# Replacing residues in a nanobody against the phosphocarrier protein HPr

Target, HPr from Desulfovibrionales: MDTQTNVSETQRQYLTRRVCVVNELGLHARPAARLAQEAQKFSSRILLKAGAQEVDAKSILDILTLAARNGCGLEIMASGEDAAQAVEHLARLFRTKFQEG

Starting nanobody: QVQLVESGGGMVQPGGSLRLSCAASGFTVDDFYDSWVRRAPGKGPEWVSTIHSIDGSPSYADSVKGRFTISRDNAKNTLYLQMNSLKPEDTALYYCARVVLYPGGSSWIHWGQGTQVTVSS

Here is the predicted structure of the unmutated complex.
Amino acid sequence: MDTQTNVSETQRQYLTRRVCVVNELGLHARPAARLAQEAQKFSSRILLKAGAQEVDAKSILDILTLAARNGCGLEIMASGEDAAQAVEHLARLFRTKFQEG
Amino acid sequence: QVQLVESGGGMVQPGGSLRLSCAASGFTVDDFYDSWVRRAPGKGPEWVSTIHSIDGSPSYADSVKGRFTISRDNAKNTLYLQMNSLKPEDTALYYCARVVLYPGGSSWIHWGQGTQVTVSS
Repeated sequence: MDTQTNVSETQRQYLTRRVCVVNELGLHARPAARLAQEAQKFSSRILLKAGAQEVDAKSILDILTLAARNGCGLEIMASGEDAAQAVEHLARLFRTKFQEG
Repeated sequence: QVQLVESGGGMVQPGGSLRLSCAASGFTVDDFYDSWVRRAPGKGPEWVSTIHSIDGSPSYADSVKGRFTISRDNAKNTLYLQMNSLKPEDTALYYCARVVLYPGGSSWIHWGQGTQVTVSS
């Protein structure tokens, strides 16, 4: 009769991966565009989470609303047929600084 | 209150040019991203280009690189999209959008109503 009677009866299963923004200027327009475009190649639903804020990783404008700066920790969350591939691919983008030169 | 108004759309033949404008009013924060997003008939939104208000760095979708140029006139608070070498697949309703970045780290997105671009022979 505790907290279990108060919770949702359904939950979406997400594969998650923690990443860090290592770009000096953060997730500004160029890396945000690259991230969204690459995320759009996957059929999975993909979210980025920063603290309490969650946004659609396939929307550059949503990504920009995170205002994620250098050093910001984010969580990539994916659900769908290709979720594992999506998470690995996007995590690699963060590790390679979205090839910012 | 705050408002984004697009203009400059119209009909043009393939290979032609158009310049879209987006006049912004009522905004008080000077740190923002301005973007163009388009919707072709029967399709979802497609990002076209974004420019940052302060550093002026532009980004473009691969489908428009080399043909479209985004720019701003800060004195007029107006966003532009110069579209050259237009193709039939550029036919769409073009929206401007502004993501305002507040000093506390919060942000907000605003949309215009769109302007129609039709490219046909």

The site on HPr was mostly helical, with His28, Ala29, Arg30 and Ala33 in one stretch and Ile60, Leu61, Asp62, Leu64 and Thr65 in another. The nanobody laid Tyr33 and framework Trp47 across both stretches. Its CDR2 met the first, while CDR3 and framework Trp111 met the second. Residues are numbered sequentially along each chain, without an antibody numbering scheme.

Every structure and binding outcome described here was computed, and none was measured. Each candidate was made from the best design so far, the incumbent, and compared with it.

## 1. Y33A and S107H

In the starting nanobody, Tyr33 of CDR1 rested against HPr's His28, Ala29 and Leu64. Ser107 of CDR3 lay on the target's Thr65 and hydrogen-bonded to its backbone. Replacing both was predicted to be damaging, and no reliable binding pose emerged. Losing the aromatic ring or crowding position 107 could each have been responsible.

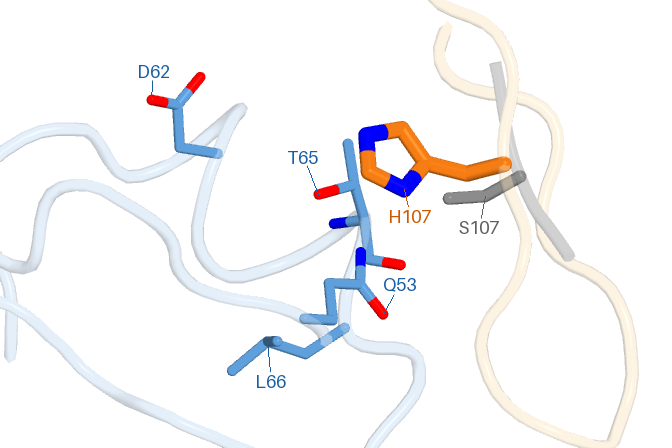
S107H overlaid on the incumbent's pose, with the old side chain gray, the new one orange, and target Gln53, Asp62, Thr65 and Leu66 blue. Here and below, any dashes link polar atoms that lie close in one sampled model; the text follows the consensus of the predictions, so the two can differ.

## 2. S35M and G105E

Ser35 in CDR1 only grazed the target's Leu61, as Gly105 in CDR3 did its Ala67. The prediction for this pair was damaging, with the nanobody's placement left uncertain. Both replacements enlarged small residues, so a lack of room was one possible cause.

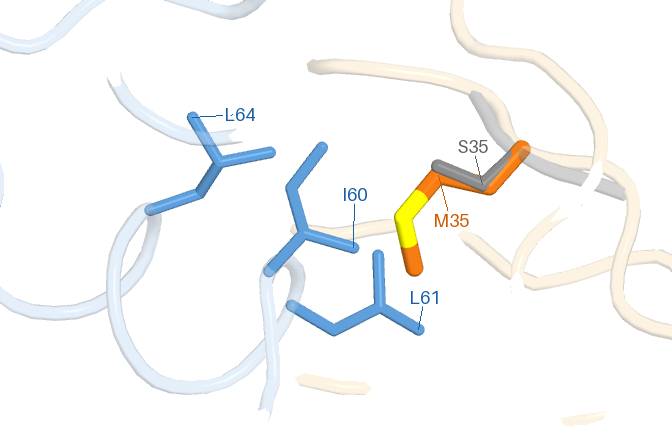
S35M overlaid on the incumbent's pose, beside target Ile60, Leu61 and Leu64.

## 3. S107G

This candidate removed the side chain of Ser107, the residue that sat on HPr's Thr65 and bonded to its backbone. The replacement was predicted to be advantageous, and the candidate became the incumbent. Gly107 made a backbone-to-backbone hydrogen bond with Thr65. Being small and flexible, glycine probably let the loop's main chain settle against the target.

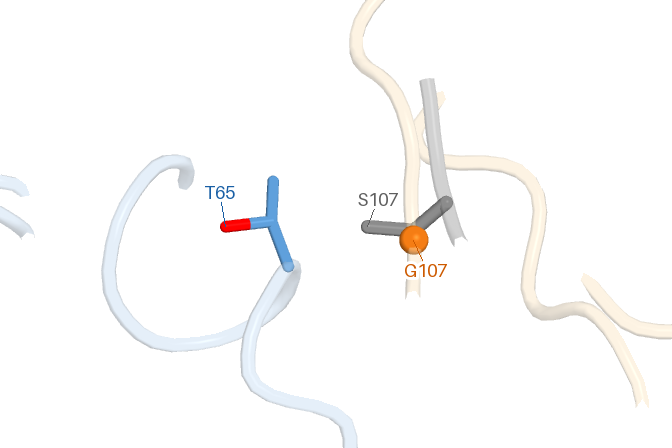
S107G with target Thr65.

## 4. S35M and S106T

The nanobody's Ser35 lightly touched target Leu61, and Ser106 in CDR3 brushed target Thr65 and Ala67. Together the replacements were predicted to be severely damaging, and gave no dependable pose. Methionine at 35 had now appeared in two poorer candidates, though threonine's branched side chain might also have disturbed the loop.

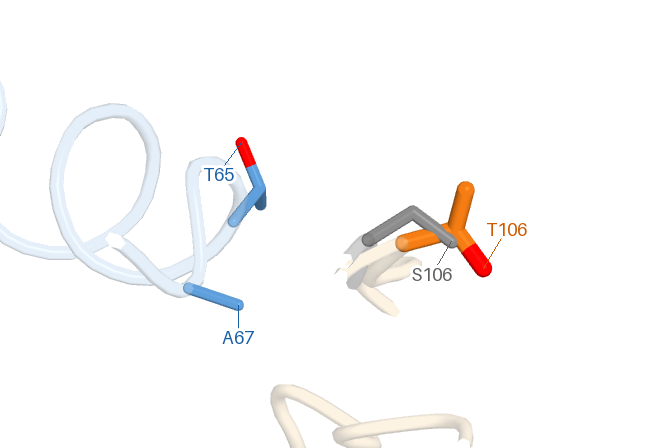
S106T superimposed on the incumbent's pose, near target Thr65 and Ala67.

## 5. G105I and I109D

Within CDR3, Gly105 skimmed HPr's Leu66 and Ala67, while Ile109 packed against its Leu61 and Thr65. This combination came out as highly damaging in the prediction, with no trustworthy complex. A carboxylate beside Leu61 and near the acidic Asp62 would plausibly be costly, but the added bulk at 105 could not be excluded.

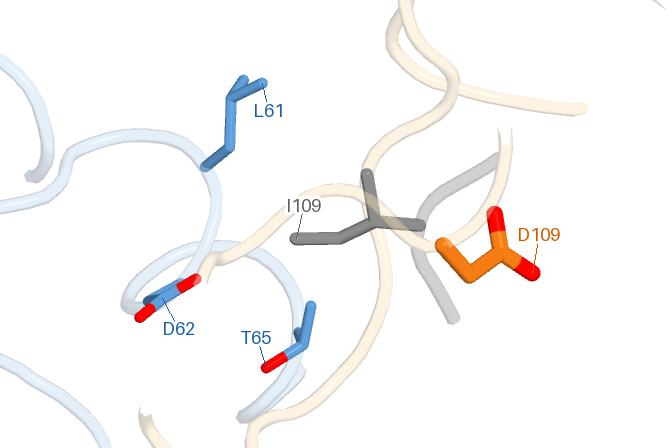
I109D overlaid on the incumbent's pose, with target Leu61, Asp62 and Thr65.

## 6. P103A and G104E

Neither Pro103 nor Gly104 in CDR3 kept a steady contact with HPr. Replacing them was predicted to be very damaging, and the nanobody could not be placed with confidence. Direct contacts did not explain this. Proline restricts the backbone and glycine permits unusual turns, so either may have helped shape the loop.

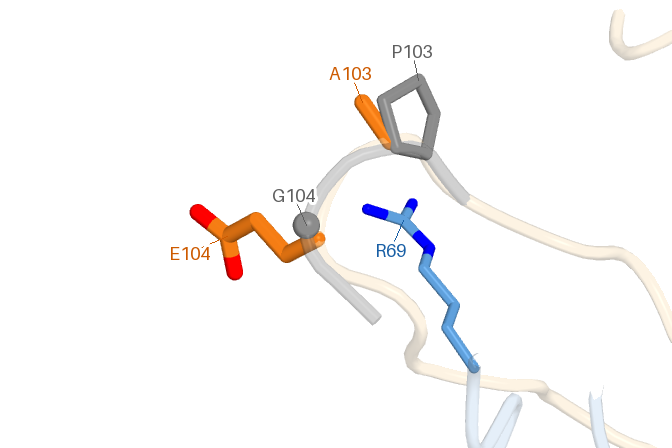
P103A and G104E laid onto the incumbent's pose, with target Arg69.

## 7. Y33R and P103I

Arginine replaced the tyrosine that covered HPr's His28, Ala29 and Leu64, and isoleucine replaced Pro103, which had no regular target partner. The predicted effect was severely damaging, and no reliable pose was found. A charge on a largely nonpolar patch, an altered CDR3 shape, or both might account for it.

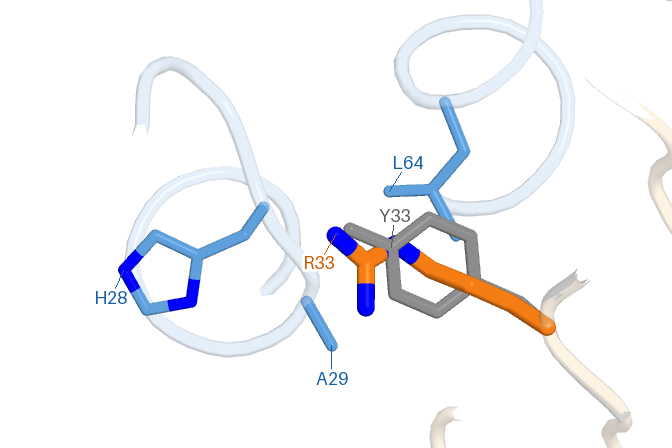
Y33R superimposed on the incumbent's pose, with target His28, Ala29 and Leu64.

## 8. P103D

Here Pro103, with no lasting hold on the target, was the only nanobody residue changed. Aspartate was predicted to be strongly damaging and left the pose unresolved. The position therefore mattered for a reason the contacts did not reveal, perhaps because proline held CDR3 in a suitable conformation.

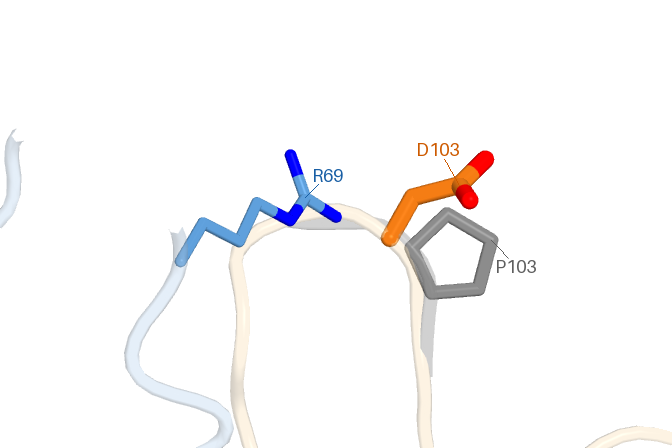
P103D overlaid on the incumbent's pose, with target Arg69.

## 9. Y33M and G107N

The incumbent's Tyr33 lay against target His28, Ala29 and Leu64, and its Gly107 bonded to the backbone of target Thr65. Exchanging both was predicted to be highly damaging, with no convincing pose. Methionine is nonpolar but lacks a flat ring, and asparagine added bulk at a close approach. Either could have contributed.

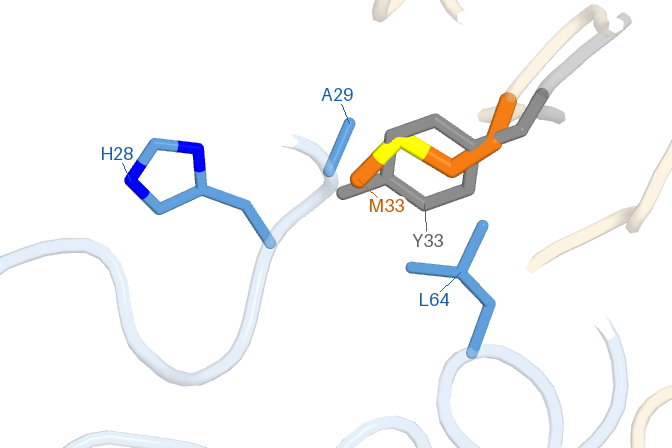
Y33M with target His28, Ala29 and Leu64.

## 10. T50V and S57E

In CDR2, Thr50 packed against HPr's Ala29, whereas Ser57 made no consistent contact. The pair was predicted to be advantageous, and both replacements joined Gly107 in the incumbent. Val50 lightly touched target Ala29, Ile60 and Leu64, and Glu57 just reached target Arg30. Valine may have suited the nonpolar surroundings and glutamate the nearby positive charge, but their contributions could not be separated.

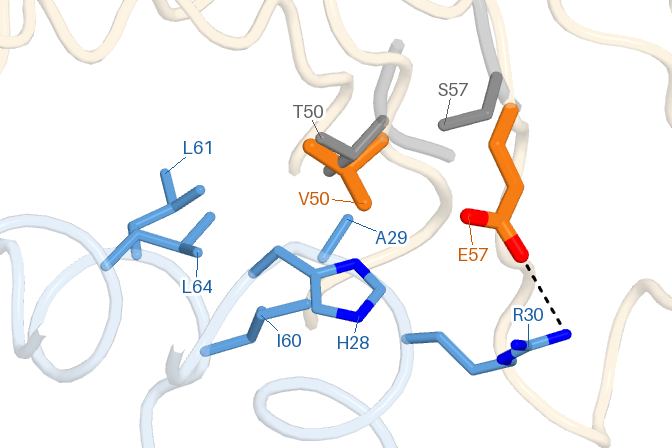
T50V and S57E with target His28, Ala29, Arg30, Ile60, Leu61 and Leu64.

## 11. Y33Q and V99I

The nanobody's Tyr33 now rested on HPr's Ala29 and Leu64, and Val99 of CDR3 on HPr's Leu61, Leu64 and Thr65. In the prediction these replacements were severely damaging, and the binding mode became uncertain. Glutamine may have covered the patch poorly, or isoleucine's extra carbon may have overfilled a snug space.

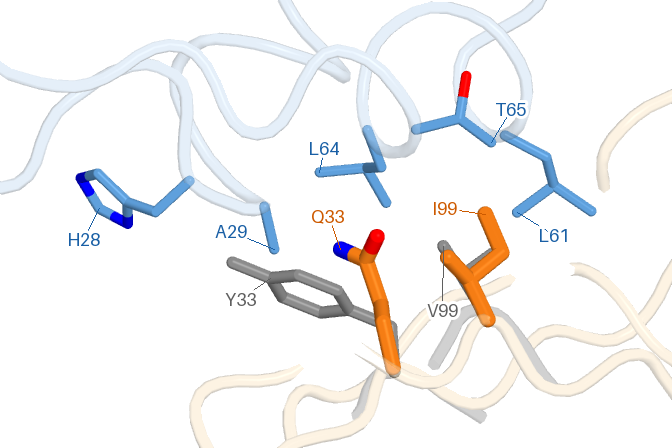
Y33Q and V99I laid onto the incumbent's pose, with target His28, Ala29, Leu61, Leu64 and Thr65.

## 12. G107L

Leucine took the place of Gly107, the main-chain partner of HPr's Thr65. On its own, this replacement was predicted to be very damaging, and no dependable pose remained. A large side chain probably obstructed the approach of the two backbones.

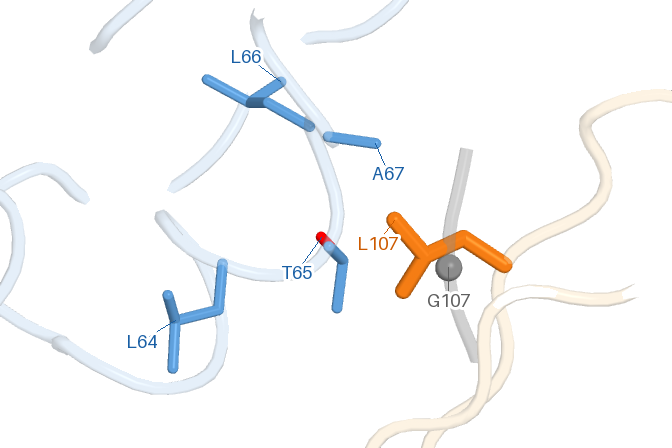
G107L overlaid on the incumbent's pose, beside target Leu64, Thr65, Leu66 and Ala67.

## 13. G107H

The same glycine, hydrogen-bonded to target Thr65, was changed to histidine. The outcome was predicted to be strongly damaging. His107 packed against target Thr65 and Ala67, but the backbone bond disappeared, as did packing between the nanobody's Ser35 and target Leu61. The new side-chain contacts apparently came at the expense of a closer overall fit.

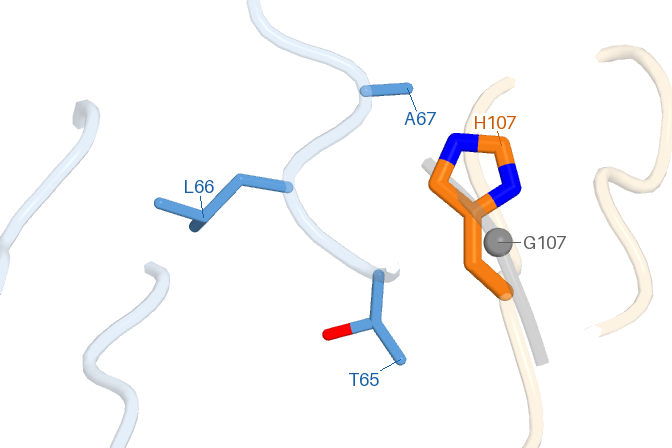
G107H with target Thr65, Leu66 and Ala67.

## 14. S106P

Ser106 of CDR3 made only glancing contact with HPr's Gln53, Thr65 and Ala67. Proline here was predicted to be advantageous and was carried forward in the new incumbent. It grazed just Gln53 and Thr65, so added contact did not explain the gain. Its ring may have steadied the loop in a shape that presented the neighbouring Gly107 to the target.

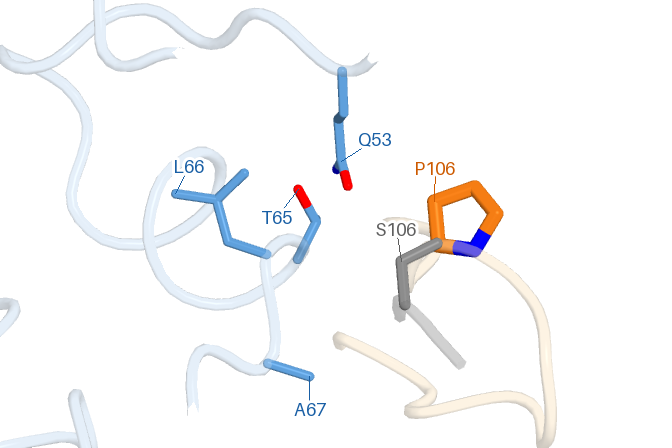
S106P with target Gln53, Thr65, Leu66 and Ala67.

## 15. S59E and A97F

Ser59 in CDR2 brushed target Ala29 and Arg30, and Ala97 at the base of CDR3 scarcely reached target Leu61. The two replacements were predicted to be severely damaging. Glu59 nevertheless packed against Ala29 and Arg30 and formed a salt bridge with the arginine, while Phe97 pressed on Leu61. The nanobody's Ser35 and Trp111 both lost their packing on that leucine, suggesting that the phenyl ring displaced them, although neither replacement was tested alone.

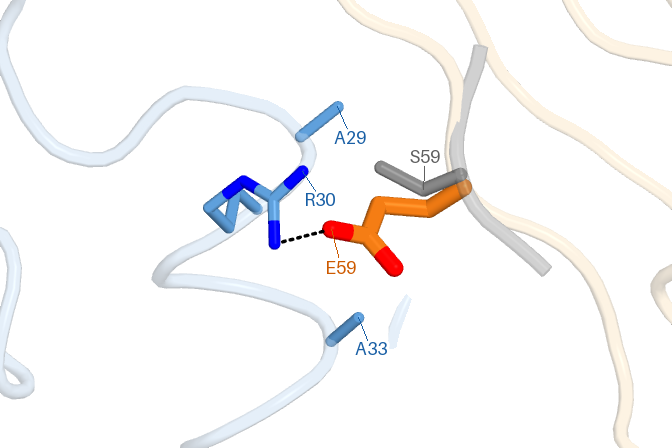
S59E with target Ala29, Arg30 and Ala33.

## 16. Y33K

Lysine alone replaced the nanobody's Tyr33, whose ring lay over HPr's Ala29 and Leu64. This was predicted to be highly damaging, and yielded no credible pose. A flexible, charged chain was probably a poor substitute for a broad ring on these nonpolar residues.

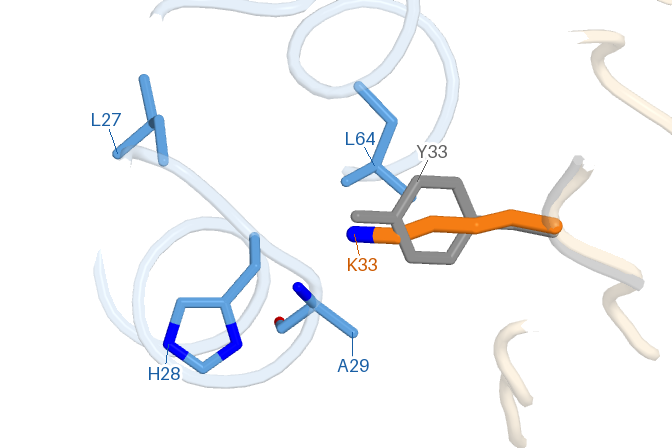
Y33K superimposed on the incumbent's pose, with target Leu27, His28, Ala29 and Leu64.

## 17. V50T and I109K

Val50, in light contact with HPr's Ala29, Ile60 and Leu64, reverted to threonine. Ile109, which packed against HPr's Leu61, Asp62 and Thr65, became lysine. The combination was predicted to be damaging. Thr50 again rested on Ala29, and Lys109 kept Leu61 and Thr65 while forming a salt bridge with Asp62, but the nanobody's Ser35 no longer packed against Leu61. The new charge pair seemingly did not make up for a poorer nonpolar fit at one or both positions.

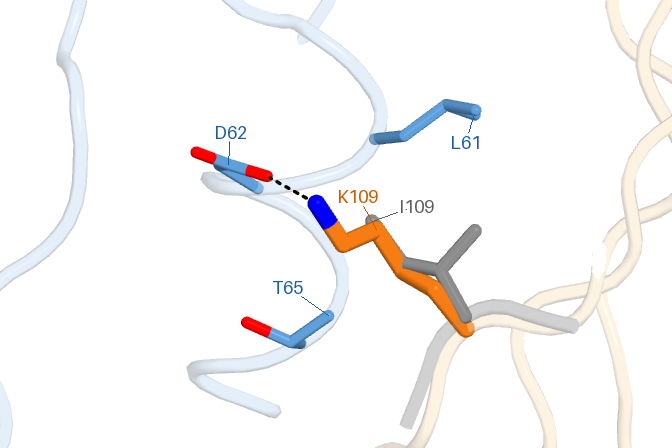
I109K with target Leu61, Asp62 and Thr65.

## 18. Y33S

This candidate shrank Tyr33, seated on target Ala29 and Leu64, to serine. The replacement was predicted to be very damaging. Ser33 retained only Leu64. Elsewhere the nanobody gained packing from Val50 to target Ala29 and from His52 and Asp55 to target His28, while its Ser35 and Val99 lost their packing on Leu61. Without the ring, the nanobody seemed to shift toward one side of the site.

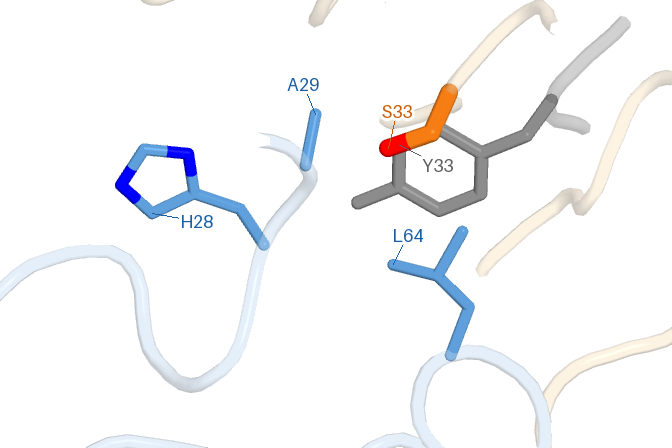
Y33S with target His28, Ala29 and Leu64.

## 19. P58T and W108Q

Pro58 in CDR2 had no stable target contact, and Trp108 in CDR3 only skimmed HPr's Thr65. Replacing the two was predicted to be advantageous, making this candidate the incumbent. Thr58 lightly touched target Arg30, and Gln108 still only skimmed Thr65. The clearer change was at the nanobody's Glu57, which gained packing and a hydrogen bond with target His28, plus a bond to the backbone of Ala29. Removing the adjacent proline may have freed it to settle there, though a contribution from W108Q remained possible.

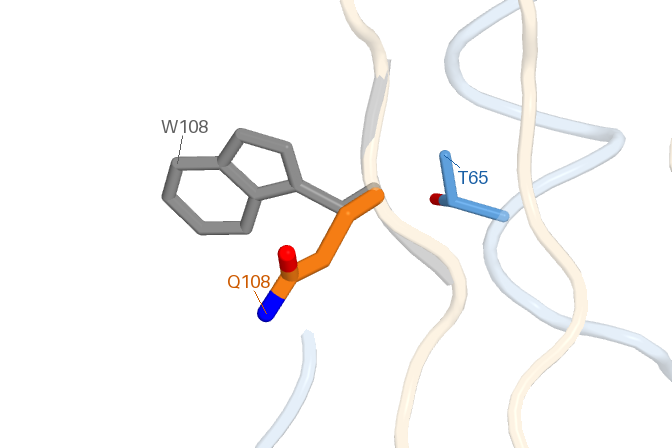
W108Q with target Thr65.

## The resulting design

The best design overall was candidate 19, which carried T50V, S57E, P58T, S106P, S107G and W108Q. Together these were predicted to be strongly advantageous relative to the start, and the interface was modelled with confidence.

Final nanobody: QVQLVESGGGMVQPGGSLRLSCAASGFTVDDFYDSWVRRAPGKGPEWVSVIHSIDGETSYADSVKGRFTISRDNAKNTLYLQMNSLKPEDTALYYCARVVLYPGGPGQIHWGQGTQVTVSS

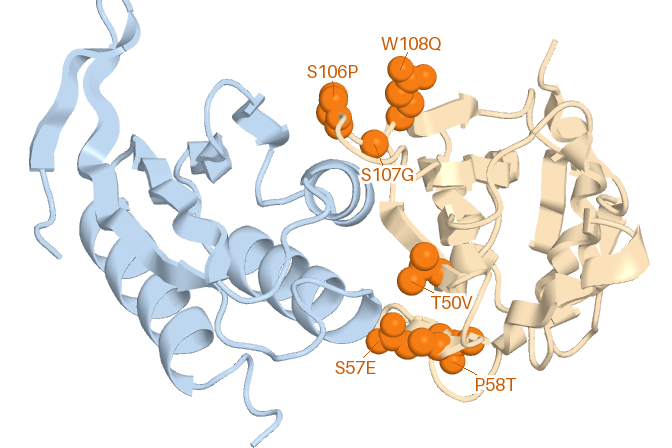
The whole final complex, with HPr pale blue, the nanobody pale orange, and side chains that differ from the start as orange spheres.

## What the predictions favored against HPr

The predictions favored a closely fitted, largely nonpolar core. The binder's aromatic Tyr33 covered target Ala29 and Leu64, and its Trp47 covered Ala33 and Ile60. A small Ser35, aliphatic Val99 and Ile109, and aromatic Trp111 surrounded target Leu61.

Polar contacts flanked this core. Glutamate at binder position 57 hydrogen-bonded to target His28 and the backbones of Ala29 and Arg30, and formed a salt bridge with Arg30. At binder position 107, glycine was the best residue tried, bonding main chain to main chain with target Thr65. Prolines at binder positions 103 and 106 were favored despite little contact, probably for loop shape. Val50, Glu57, Thr58 and Gln108 were supported only as members of pairs.

The predictions argued against trading the ring at 33 for a small or charged residue, adding bulk at 107, or putting aspartate at 103. They also disfavored candidates that lost packing around HPr's Leu61, even when a new salt bridge came in exchange.